# A nanobody against the Neisseria SMI1/KNR4 family protein, edit by edit

The target is an SMI1/KNR4 family protein from an unclassified Neisseria, and the sequence shown may be one domain of it.

Target sequence: MSSYKFISTLQKLVDNNPYVIGYSIHELKKIESLYNINIQGQFREFMLLAGRCSGGVVGDDPIILYRPAWDVRTQILFQIKLLDFLLNARAYKYVGKSAKTFCFSWENESRYYYLITEHNDNLVYCYDENEESVECTCLTLFEYLDHMYEEESKKEHVICRGELLEIFV

Starting nanobody, numbered sequentially from its first residue: EVQLVESGGGLVQAGGSLRLSCVASGITLDDYSMAWYRQPPGNERDWVATIPEGETYYADSVKGRFTVSRDNAKNTLYLQMNSLEPEDTATYYCWDVEYKIWGQGTLVTVSS

Predicted structure:
């Protein structure tokens, strides 16, 4: 039974927590253009609901979308760095035809969890910098987020807000 | 101006069924995420279900009893409620994820 505990928790907070902050549909179109990605499926739902801030449900680790110290330039360079790592590791089948990858989680500063956003299967892939290898986690984004949430719900979190689009804040 | 108008609420006996409607105006409902919430008397508004671009998902308390659907030609969101219980008594609201707006609500009362 899929519970989707993380997303359901965010849905319950929408009315009462002004720090559950996503992107508008128009902002998502701009993000697609800026990062050369497709925002669809579970990724789109997550971005609409809480792409900027989870309201303190989780912090900015490992979910890099919430890092307030990462300006748009830092985020773009991080995404390019991952793509370079994947190509250097010759992981061509884990990049997609159009190389529309997007990393949303960075665990222990060595494991990069990302989507091939042109695919509509919601699958999460992991690049391991220490092994210089890629694998499919066989989890969807919502399943990954549930696993991450179960680990992170045992910790105190401050309000962390990220930004993928606005250059000057 | 974007508006959401709920209807279909009323008094129903426990075990009964009711279908709520939410008609949108000022926007065209296509693949955008919509949700149902409810506010029991004297309590906080509580999430019921979301129909996103993809798979619909439900709160545990209503799984198997409630179904959300959409009719884009009528610009209408539906909530089919079956096997109603007194604990389902609440004002039901629809909510638009993009515009962050609420309807006025429709009251459902389930008698024992």
């Amino acid at each position: 039974m899929s519970s989707y505990k993380f997303i359901s928790t965010l849905q319950k907070l929408v009315d009462n927590n002004p720090y559950v902050i996503g992107y508008s549909i128009h902002e998502l179109k701009k993000i697609e253009s800026l990062y050369n990605i497709n925002i669809q499926g579970q990724f789109r739902e997550f971005m609409l609901l809480a792409g900027r801030c989870s309201g303190g449900v989780v912090g900015d680790d490992p979910i890099i979308l919430y890092r307030p110290a990462w300006d748009v330039r830092t985020q773009i360079l991080f995404q390019i760095k991952l793509l370079d790592f994947l190509l250097n590791a010759r992981a061509y089948k884990y990049v997609g035809k159009s190389a529309k990858t997007f990393c949303f989680s960075w665990e222990n500063e060595s494991r990069y969890y990302y989507l091939i956003t042109e695919h509509n299967d919601n699958l999460v892939y992991c690049y391991d910098e220490n092994e210089e290898s890629v694998e499919c986690t066989c989890l969807t984004l919502f399943e990954y987020l549930d696993h991450m949430y179960e680990e992170e719900s045992k910790k105190e979190h401050v309000i962390c807000r990220g930004e993928l689009l606005e250059i000057f804040v | 101006e974007v508006q959401l108008v709920e209807s279909g609420g009323g008094l129903v006996q426990a075990g009964g069924s009711l279908r709520l409607s939410c008609v949108a105006s000022g926007i065209t409902l296509d693949d955008y995420s919509m949700a149902w919430y409810r506010q029991p008397p004297g309590n906080e508004r509580d999430w019921v279900a979301t129909i996103p671009e993809g798979e619909t998902y439900y709160a545990d308390s209503v799984k198997g009893r409630f179904t959300v659907s959409r009719d884009n030609a009528k610009n209408t969101l539906y909530l089919q409620m079956n096997s109603l219980e007194p604990e389902d008594t609440a004002t039901y609201y629809c909510w638009d994820v993009e515009y962050k707006i609420w309807g006025q609500g429709t009251l459902v009362t389930v008698s024992s």

All structures and outcomes here are computed, not measured: each change in binding reflects how well a structure prediction model rates that variant's interface.

## The three binding loops around Ile25, Glu45 and Leu48

Q: In CDR1 of the starting design, which is the first running best, what does the edit Ser33 to Pro do?

A: It is predicted to weaken binding strongly, so the running best stays as it is. The binder's Ser33 hydrogen-bonds to the target's Glu45. With Pro33 the model finds no placement it trusts, so the new contacts are unknown. Proline is rigid, and perhaps this loop cannot take the shape it imposes.

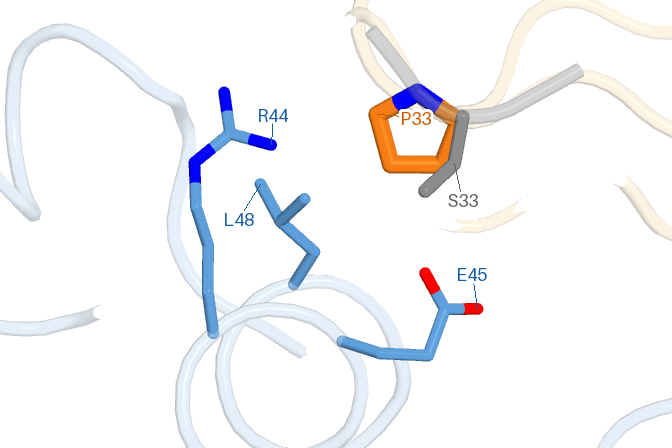
Close-up of Ser33 to Pro, laid onto the earlier design's pose, with the old side chain gray, the new one orange and target residues Arg44, Glu45 and Leu48 blue. In every panel, a dashed line is a polar contact in that particular model; the discussion ignores those that don't recur across predictions.

Q: What happens when Glu98, in CDR3, is changed to Asn?

A: Predicted affinity decreases sharply, and the edit is not carried forward. In the running best, the binder's Glu98 lies against the target's Ile25. The model cannot place the Asn98 variant with confidence. Asn is shorter than Glu and carries no charge, and either difference could matter; this step alone cannot say which.

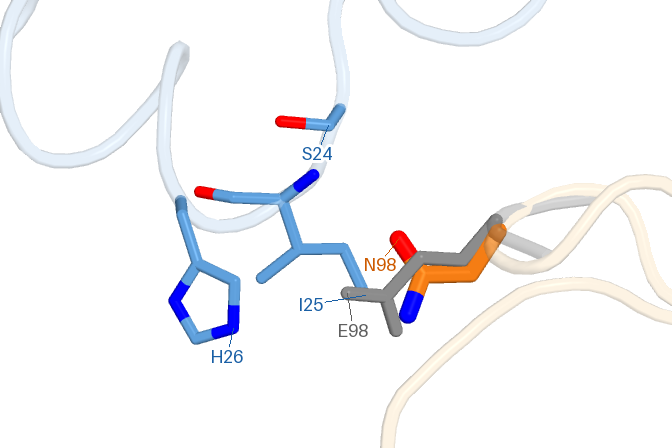
Close-up of Glu98 to Asn, laid onto the earlier design's pose, with target residues Ser24, Ile25 and His26.

Q: Pro52 sits in CDR2. How does the edit Pro52 to Ile fare?

A: Computed binding goes down by a large margin, leaving the running best unchanged. The binder's Pro52 makes only a slight contact with the target's Glu45, so losing that touch hardly accounts for so large a drop. The variant has no reliable predicted pose. A plausible reason is that the loop relies on proline's rigidity, which Ile lacks.

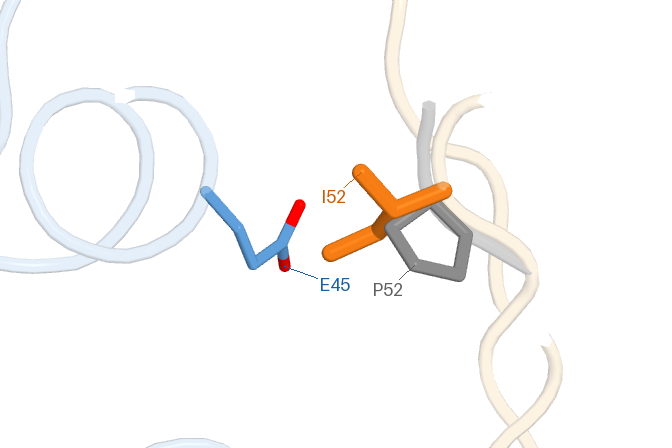
Close-up of Pro52 to Ile, laid onto the earlier design's pose, with target residue Glu45.

Q: Further along CDR2, what does Thr56 to Leu do?

A: This edit is predicted to weaken binding greatly, and it is dropped. The binder's Thr56 has no lasting contact with the target in the running best, and the model offers no dependable pose for Leu56. The contacts therefore don't explain the result. Leu does replace a small polar side chain with a larger, greasy one, which may suit this spot poorly.

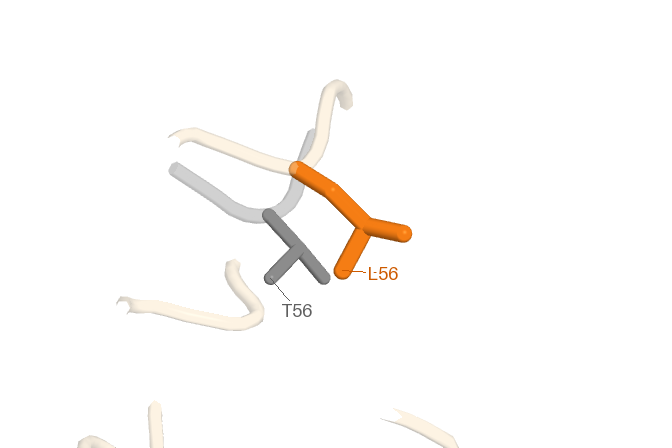
Close-up of Thr56 to Leu, where no target residue is close enough to be drawn.

Q: Back in CDR3, what is the effect of Val97 to Asn?

A: Predicted affinity falls steeply, so Val97 stays. That side chain rests against the target's Leu48, a greasy partner for a greasy residue. No trustworthy pose emerges for Asn97. One possible reason is that polar Asn is a poor replacement for Val against Leu48 in this version of the binder.

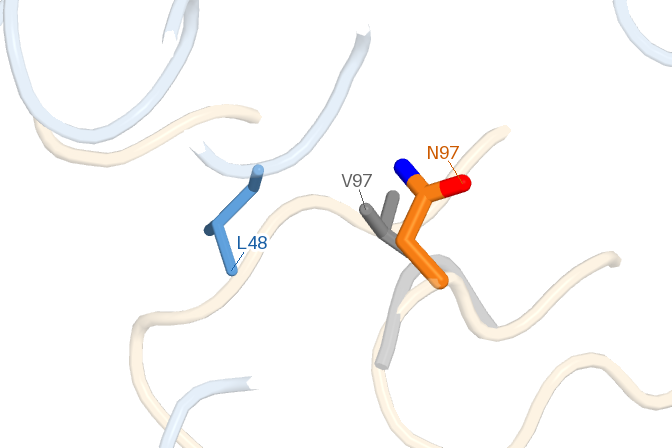
Close-up of Val97 to Asn, laid onto the earlier design's pose, with target residue Leu48.

Q: CDR1 position 33 is edited again, this time Ser33 to Arg. What is the result?

A: Computed binding goes down markedly, and the running best keeps Ser33. Arg and the target's Glu45 have opposite charges, yet the model does not settle on a convincing pose that would use this match. Arg's length may be the difficulty, since it is far larger than the Ser that hydrogen-bonds to Glu45 here.

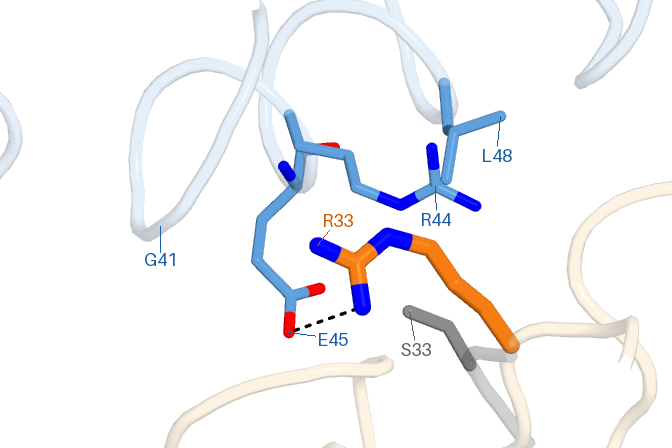
Close-up of Ser33 to Arg, with target residues Gly41, Arg44, Glu45 and Leu48.

## The CDR2 edge near Tyr4, and the CDR3 acid near Ile25

Q: Glu55 lies in CDR2. What does the edit Glu55 to Phe do?

A: It is predicted to weaken binding severely and is left behind. The binder's Glu55 only grazes the target's Tyr4, and although Phe could in principle stack with that aromatic ring, the prediction gives no firm pose. Phe removes the acid's negative charge, which may be what this position misses.

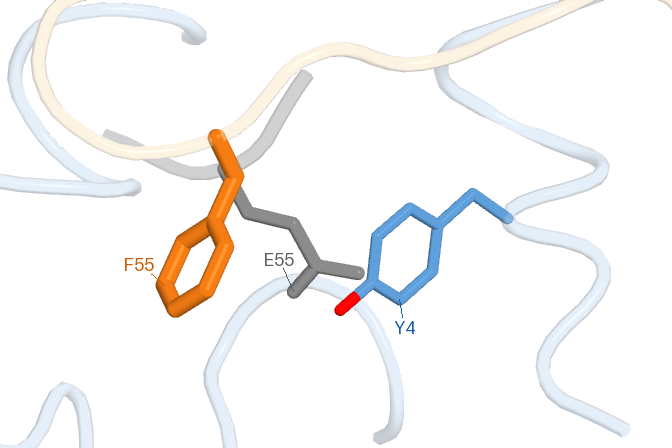
Close-up of Glu55 to Phe, laid onto the earlier design's pose, with target residue Tyr4.

Q: And Glu55 to Arg, at the same CDR2 position?

A: Predicted affinity again decreases by a wide margin, with no change to the running best. The old contact is the same light one with the target's Tyr4, and the pose of the Arg55 variant is too uncertain to read. Arg keeps a charge but reverses its sign, so the inference that a negative charge helps here still holds.

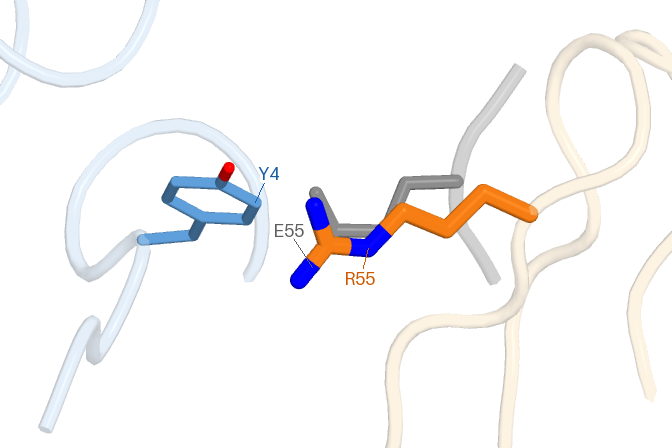
Close-up of Glu55 to Arg, laid onto the earlier design's pose, with target residue Tyr4.

Q: In CDR3, what if Glu98 becomes Asp, another acid?

A: Computed binding goes down heavily even for this modest edit, and Glu98 remains. Glu98 sits against the target's Ile25, while the Asp98 variant has no pose the model stands behind. Asp keeps the negative charge but is shorter, which suggests that charge alone is not enough and that length matters too.

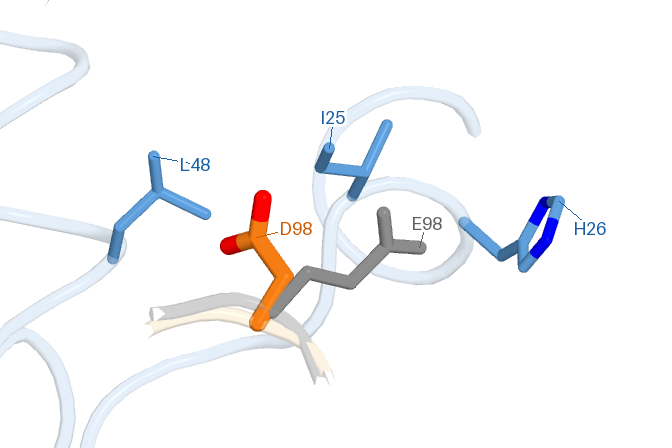
Close-up of Glu98 to Asp, laid onto the earlier design's pose, with target residues Ile25, His26 and Leu48.

Q: What does Pro52 to Tyr do in CDR2?

A: The step is predicted to weaken binding sharply, so the running best still has Pro52. The only contact at stake is proline's faint one with the target's Glu45, and the model is unsure where the Tyr52 variant would sit. Tyr is much bulkier than Pro and lacks its rigidity, so it may disturb the loop.

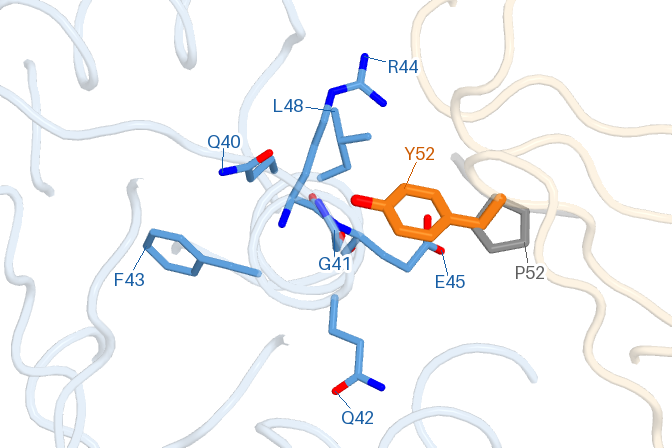
Close-up of Pro52 to Tyr, laid onto the earlier design's pose, with target residues including Gly41, Arg44, Glu45 and Leu48.

Q: Is Leu treated differently at this position, in the edit Pro52 to Leu?

A: No: predicted affinity drops steeply here as well, and the edit is discarded. Pro52 has the same minor contact with the target's Glu45, and Leu52 yields no settled pose. Ile, Tyr and Leu differ in shape and polarity but share the loss of proline's rigidity, which makes that the simplest inference.

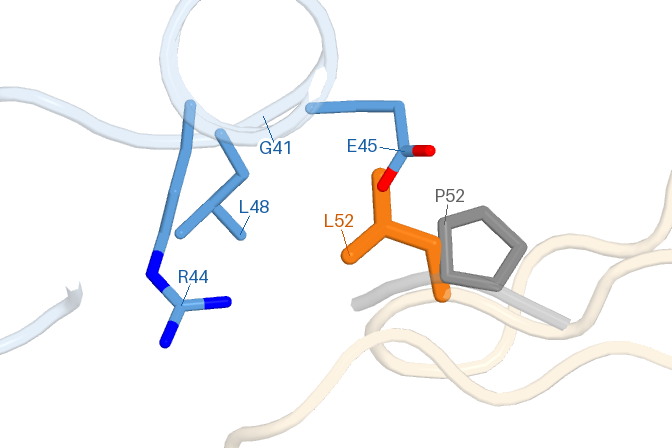
Close-up of Pro52 to Leu, laid onto the earlier design's pose, with target residues Gly41, Arg44, Glu45 and Leu48.

Q: At CDR3 position 98, how does Glu98 to Leu compare with the running best?

A: Computed binding goes down strongly, and Glu98 is kept. One might expect greasy Leu to suit the target's Ile25, which Glu98 lies against, but the model cannot commit to a pose. Leu lacks the acid's charge. Alongside the Asp result, this hints that the site wants both a negative charge and Glu's length.

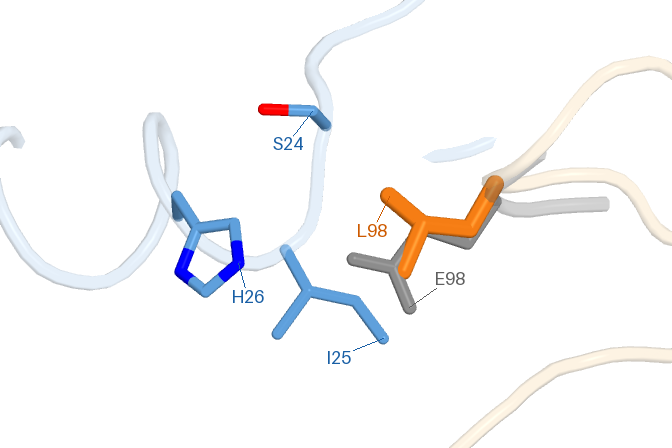
Close-up of Glu98 to Leu, laid onto the earlier design's pose, with target residues Ser24, Ile25 and His26.

## CDR1 facing the helix with Arg44, Glu45 and Leu48

Q: What does the CDR1 edit Tyr32 to His do?

A: It is predicted to strengthen binding, and the variant becomes the running best. The binder's Tyr32 packs against the target's Ile25, whereas His32 has no lasting target contact of its own. The gains lie in CDR3: Trp95 and Val97 now touch the target's Leu49, and Glu98 forms a salt bridge with its Arg44. Perhaps the smaller His leaves CDR3 freer to settle.

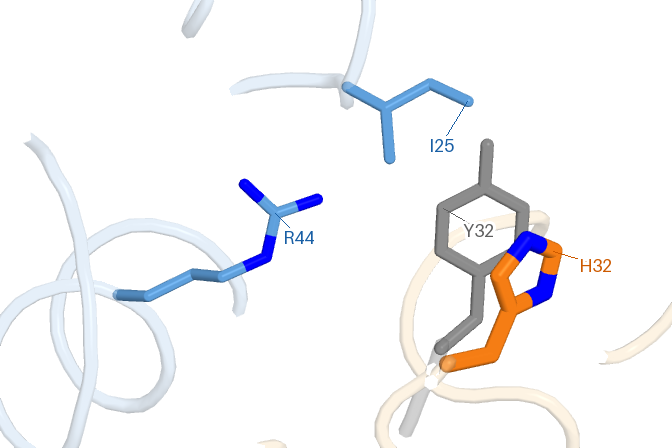
Close-up of Tyr32 to His, with target residues Ile25 and Arg44.

Q: With His32 in place, what does Ser33 to Ile do next door?

A: Predicted affinity increases, and Ile33 joins His32 in the running best. Ser33's hydrogen bond to the target's Glu45 gives way to packing against that same residue. The binder's Thr50 also packs on the target's Gln11, while its Glu53 loses a hydrogen bond to the backbone of Gly41. The likely benefit is Ile's larger greasy surface, which outweighs the lost polar contacts.

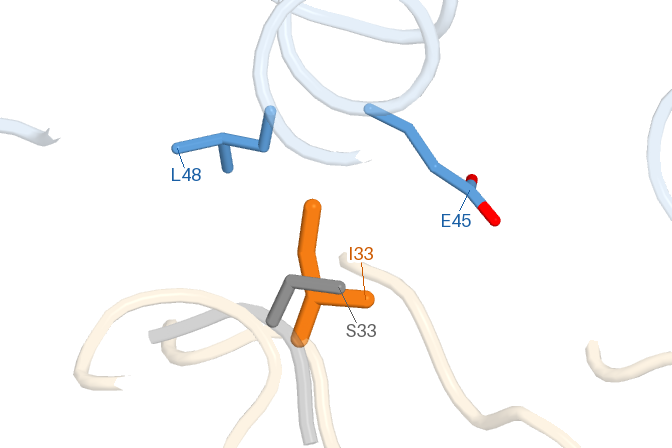
Close-up of Ser33 to Ile, with target residues Glu45 and Leu48.

## The CDR3 tip at Leu48 and Leu49

Q: Val97 to Asn is tried once more, now with His32 and Ile33 present. What does it do?

A: Computed binding goes up, and Asn97 is carried forward. Val97 had been packing on the target's Leu49; Asn97 instead hydrogen-bonds to the backbone of Leu48. The whole pose shifts. The binder's Ile33 now packs on Leu48 and Leu49, and its Asp31 forms a salt bridge with the target's Arg44. In exchange, Tyr37 and Tyr57 lose hydrogen bonds to Gln11, and Glu44 loses one to Asn16.

The same edit fails on the starting design, so its value depends on context. Perhaps Ile33 now supplies the greasy contact that Val97 once gave, though no step separates its role from that of His32.

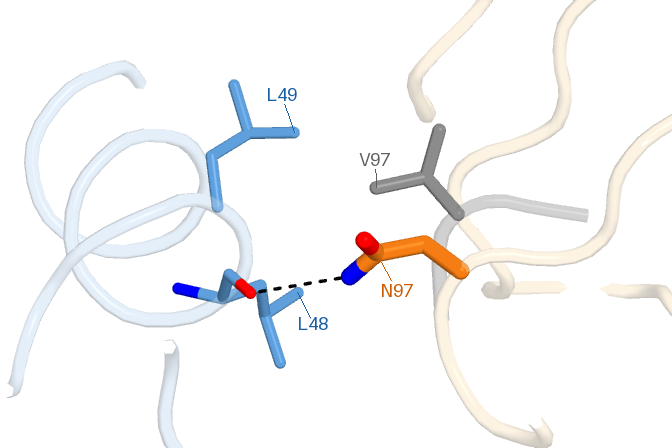
Close-up of Val97 to Asn, with target residues Leu48 and Leu49.

## CDR2 beside the target's first residues

Q: What does Glu55 to Tyr do in CDR2 of this running best?

A: It is predicted to weaken binding drastically, so Glu55 stays. Here the acid is well engaged: it packs on the target's Ser2 and hydrogen-bonds to both its side chain and its backbone. The model gives no credible pose for Tyr55. Tyr has a polar hydroxyl but no negative charge, in line with the outcomes for Phe and Arg.

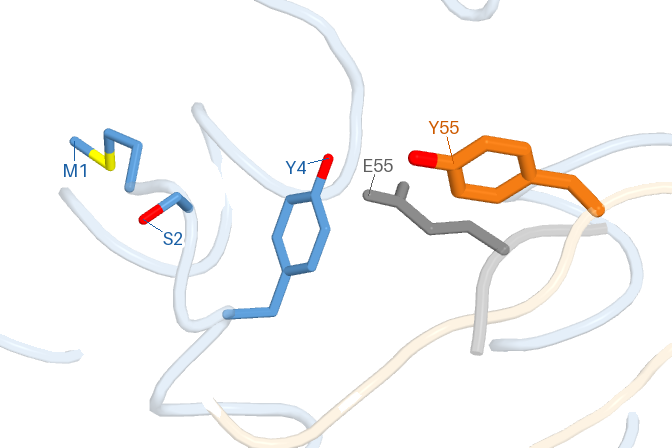
Close-up of Glu55 to Tyr, with target residues Met1, Ser2 and Tyr4.

Q: And next to it, Thr56 to Ala?

A: Predicted affinity decreases, though less severely than with Leu at this position, and Thr56 is retained. The binder's Thr56 just brushes the target's Ser2, and Ala56 has no steady contact. The variant even gains a hydrogen bond from Tyr37 to the target's Gln11, so the contacts explain the loss only in part. Both Ala and Leu lack threonine's polar hydroxyl, which may be of use here.

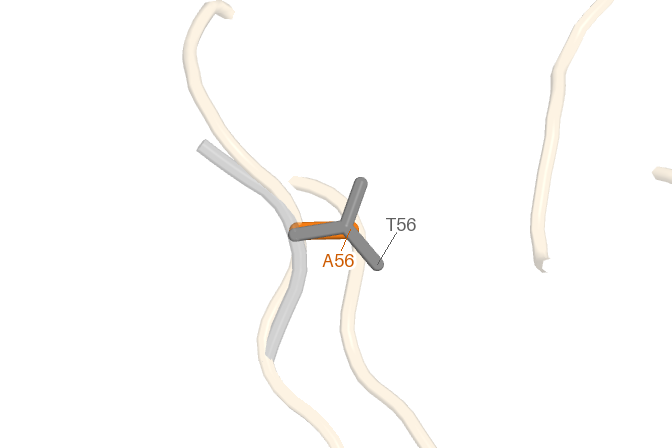
Close-up of Thr56 to Ala, where no target residue is close enough to be drawn.

## CDR1 position 33 at Glu45, Leu48 and Leu49

Q: What happens if Ile33 is returned to Ser, with His32 and Asn97 kept?

A: Computed binding goes down by a large amount, and the running best keeps Ile33. Ile33 packs on the target's Glu45, Leu48 and Leu49, while Ser33 offers only a hydrogen bond to Glu45. Tyr37 and Tyr57 regain hydrogen bonds to Gln11, and Glu98 pairs with Arg44. Against that, Asp31 loses its salt bridge with Arg44, and Arg45 loses its contacts with Asp15. The small, polar Ser probably cannot replace Ile's greasy contact with the two leucines.

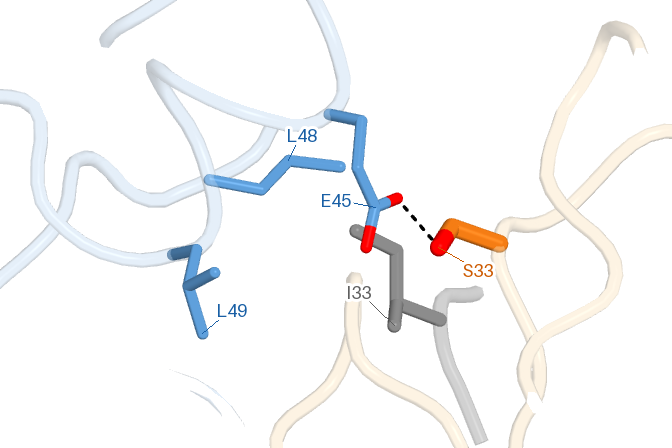
Close-up of Ile33 to Ser, with target residues Glu45, Leu48 and Leu49.

## The finished interface

Q: Which design is the overall best?

A: It is the one carrying Tyr32 to His, Ser33 to Ile and Val97 to Asn. Its predicted affinity is far higher than that of the starting design, and the model is confident in its interface.

Final nanobody sequence: EVQLVESGGGLVQAGGSLRLSCVASGITLDDHIMAWYRQPPGNERDWVATIPEGETYYADSVKGRFTVSRDNAKNTLYLQMNSLEPEDTATYYCWDNEYKIWGQGTLVTVSS

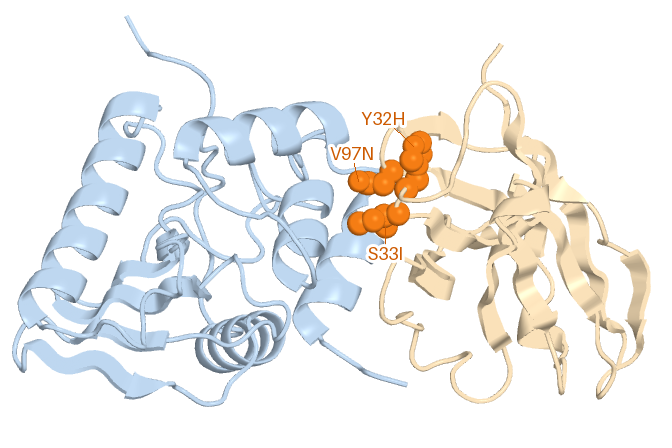
The whole final complex, with the target pale blue, the binder pale orange and the side chains that differ from the start shown as orange spheres.

## What this target wants from a binder

Q: Which positions carry the interface, and what does each need?

A: The predictions favor a compact, greasy side chain at position 33, where Ile meets the target's Leu48 and Leu49 beside Glu45. Ser is much weaker there in the final setting, and Pro and Arg fare badly in the starting one. At position 97, Asn is favored for its hydrogen bond to the backbone of Leu48, but only once His32 and Ile33 are present. His32 helps without touching the target, so the reason for its benefit remains open.

Two acids appear important. Glu98, which reaches the target's Ser24 and Ile25 in the final design, seems to need both its charge and its length, since Asn, Asp and Leu all fare far worse. Glu55, held at Ser2, tolerates none of Phe, Arg or Tyr.

Q: What else should be kept, and what avoided?

A: The predictions favor keeping Pro52, which packs on Glu45 in the final design, and Thr56, whose replacement by Ala or Leu costs predicted affinity. Outside these sites, the final interface also rests on Trp47 against Ser8, Gln11 and Lys12, on Tyr57 against Tyr4, Ile7 and Phe142, and on Arg45 paired with Asp15. None of those three is edited here, so their importance is inferred from contacts alone.

What the predictions advise against is bulk or lost rigidity at position 52, loss of the negative charge at 55 or 98, and a small polar residue at 33. They also suggest retesting a failed edit when its neighbors change, as Val97 to Asn shows.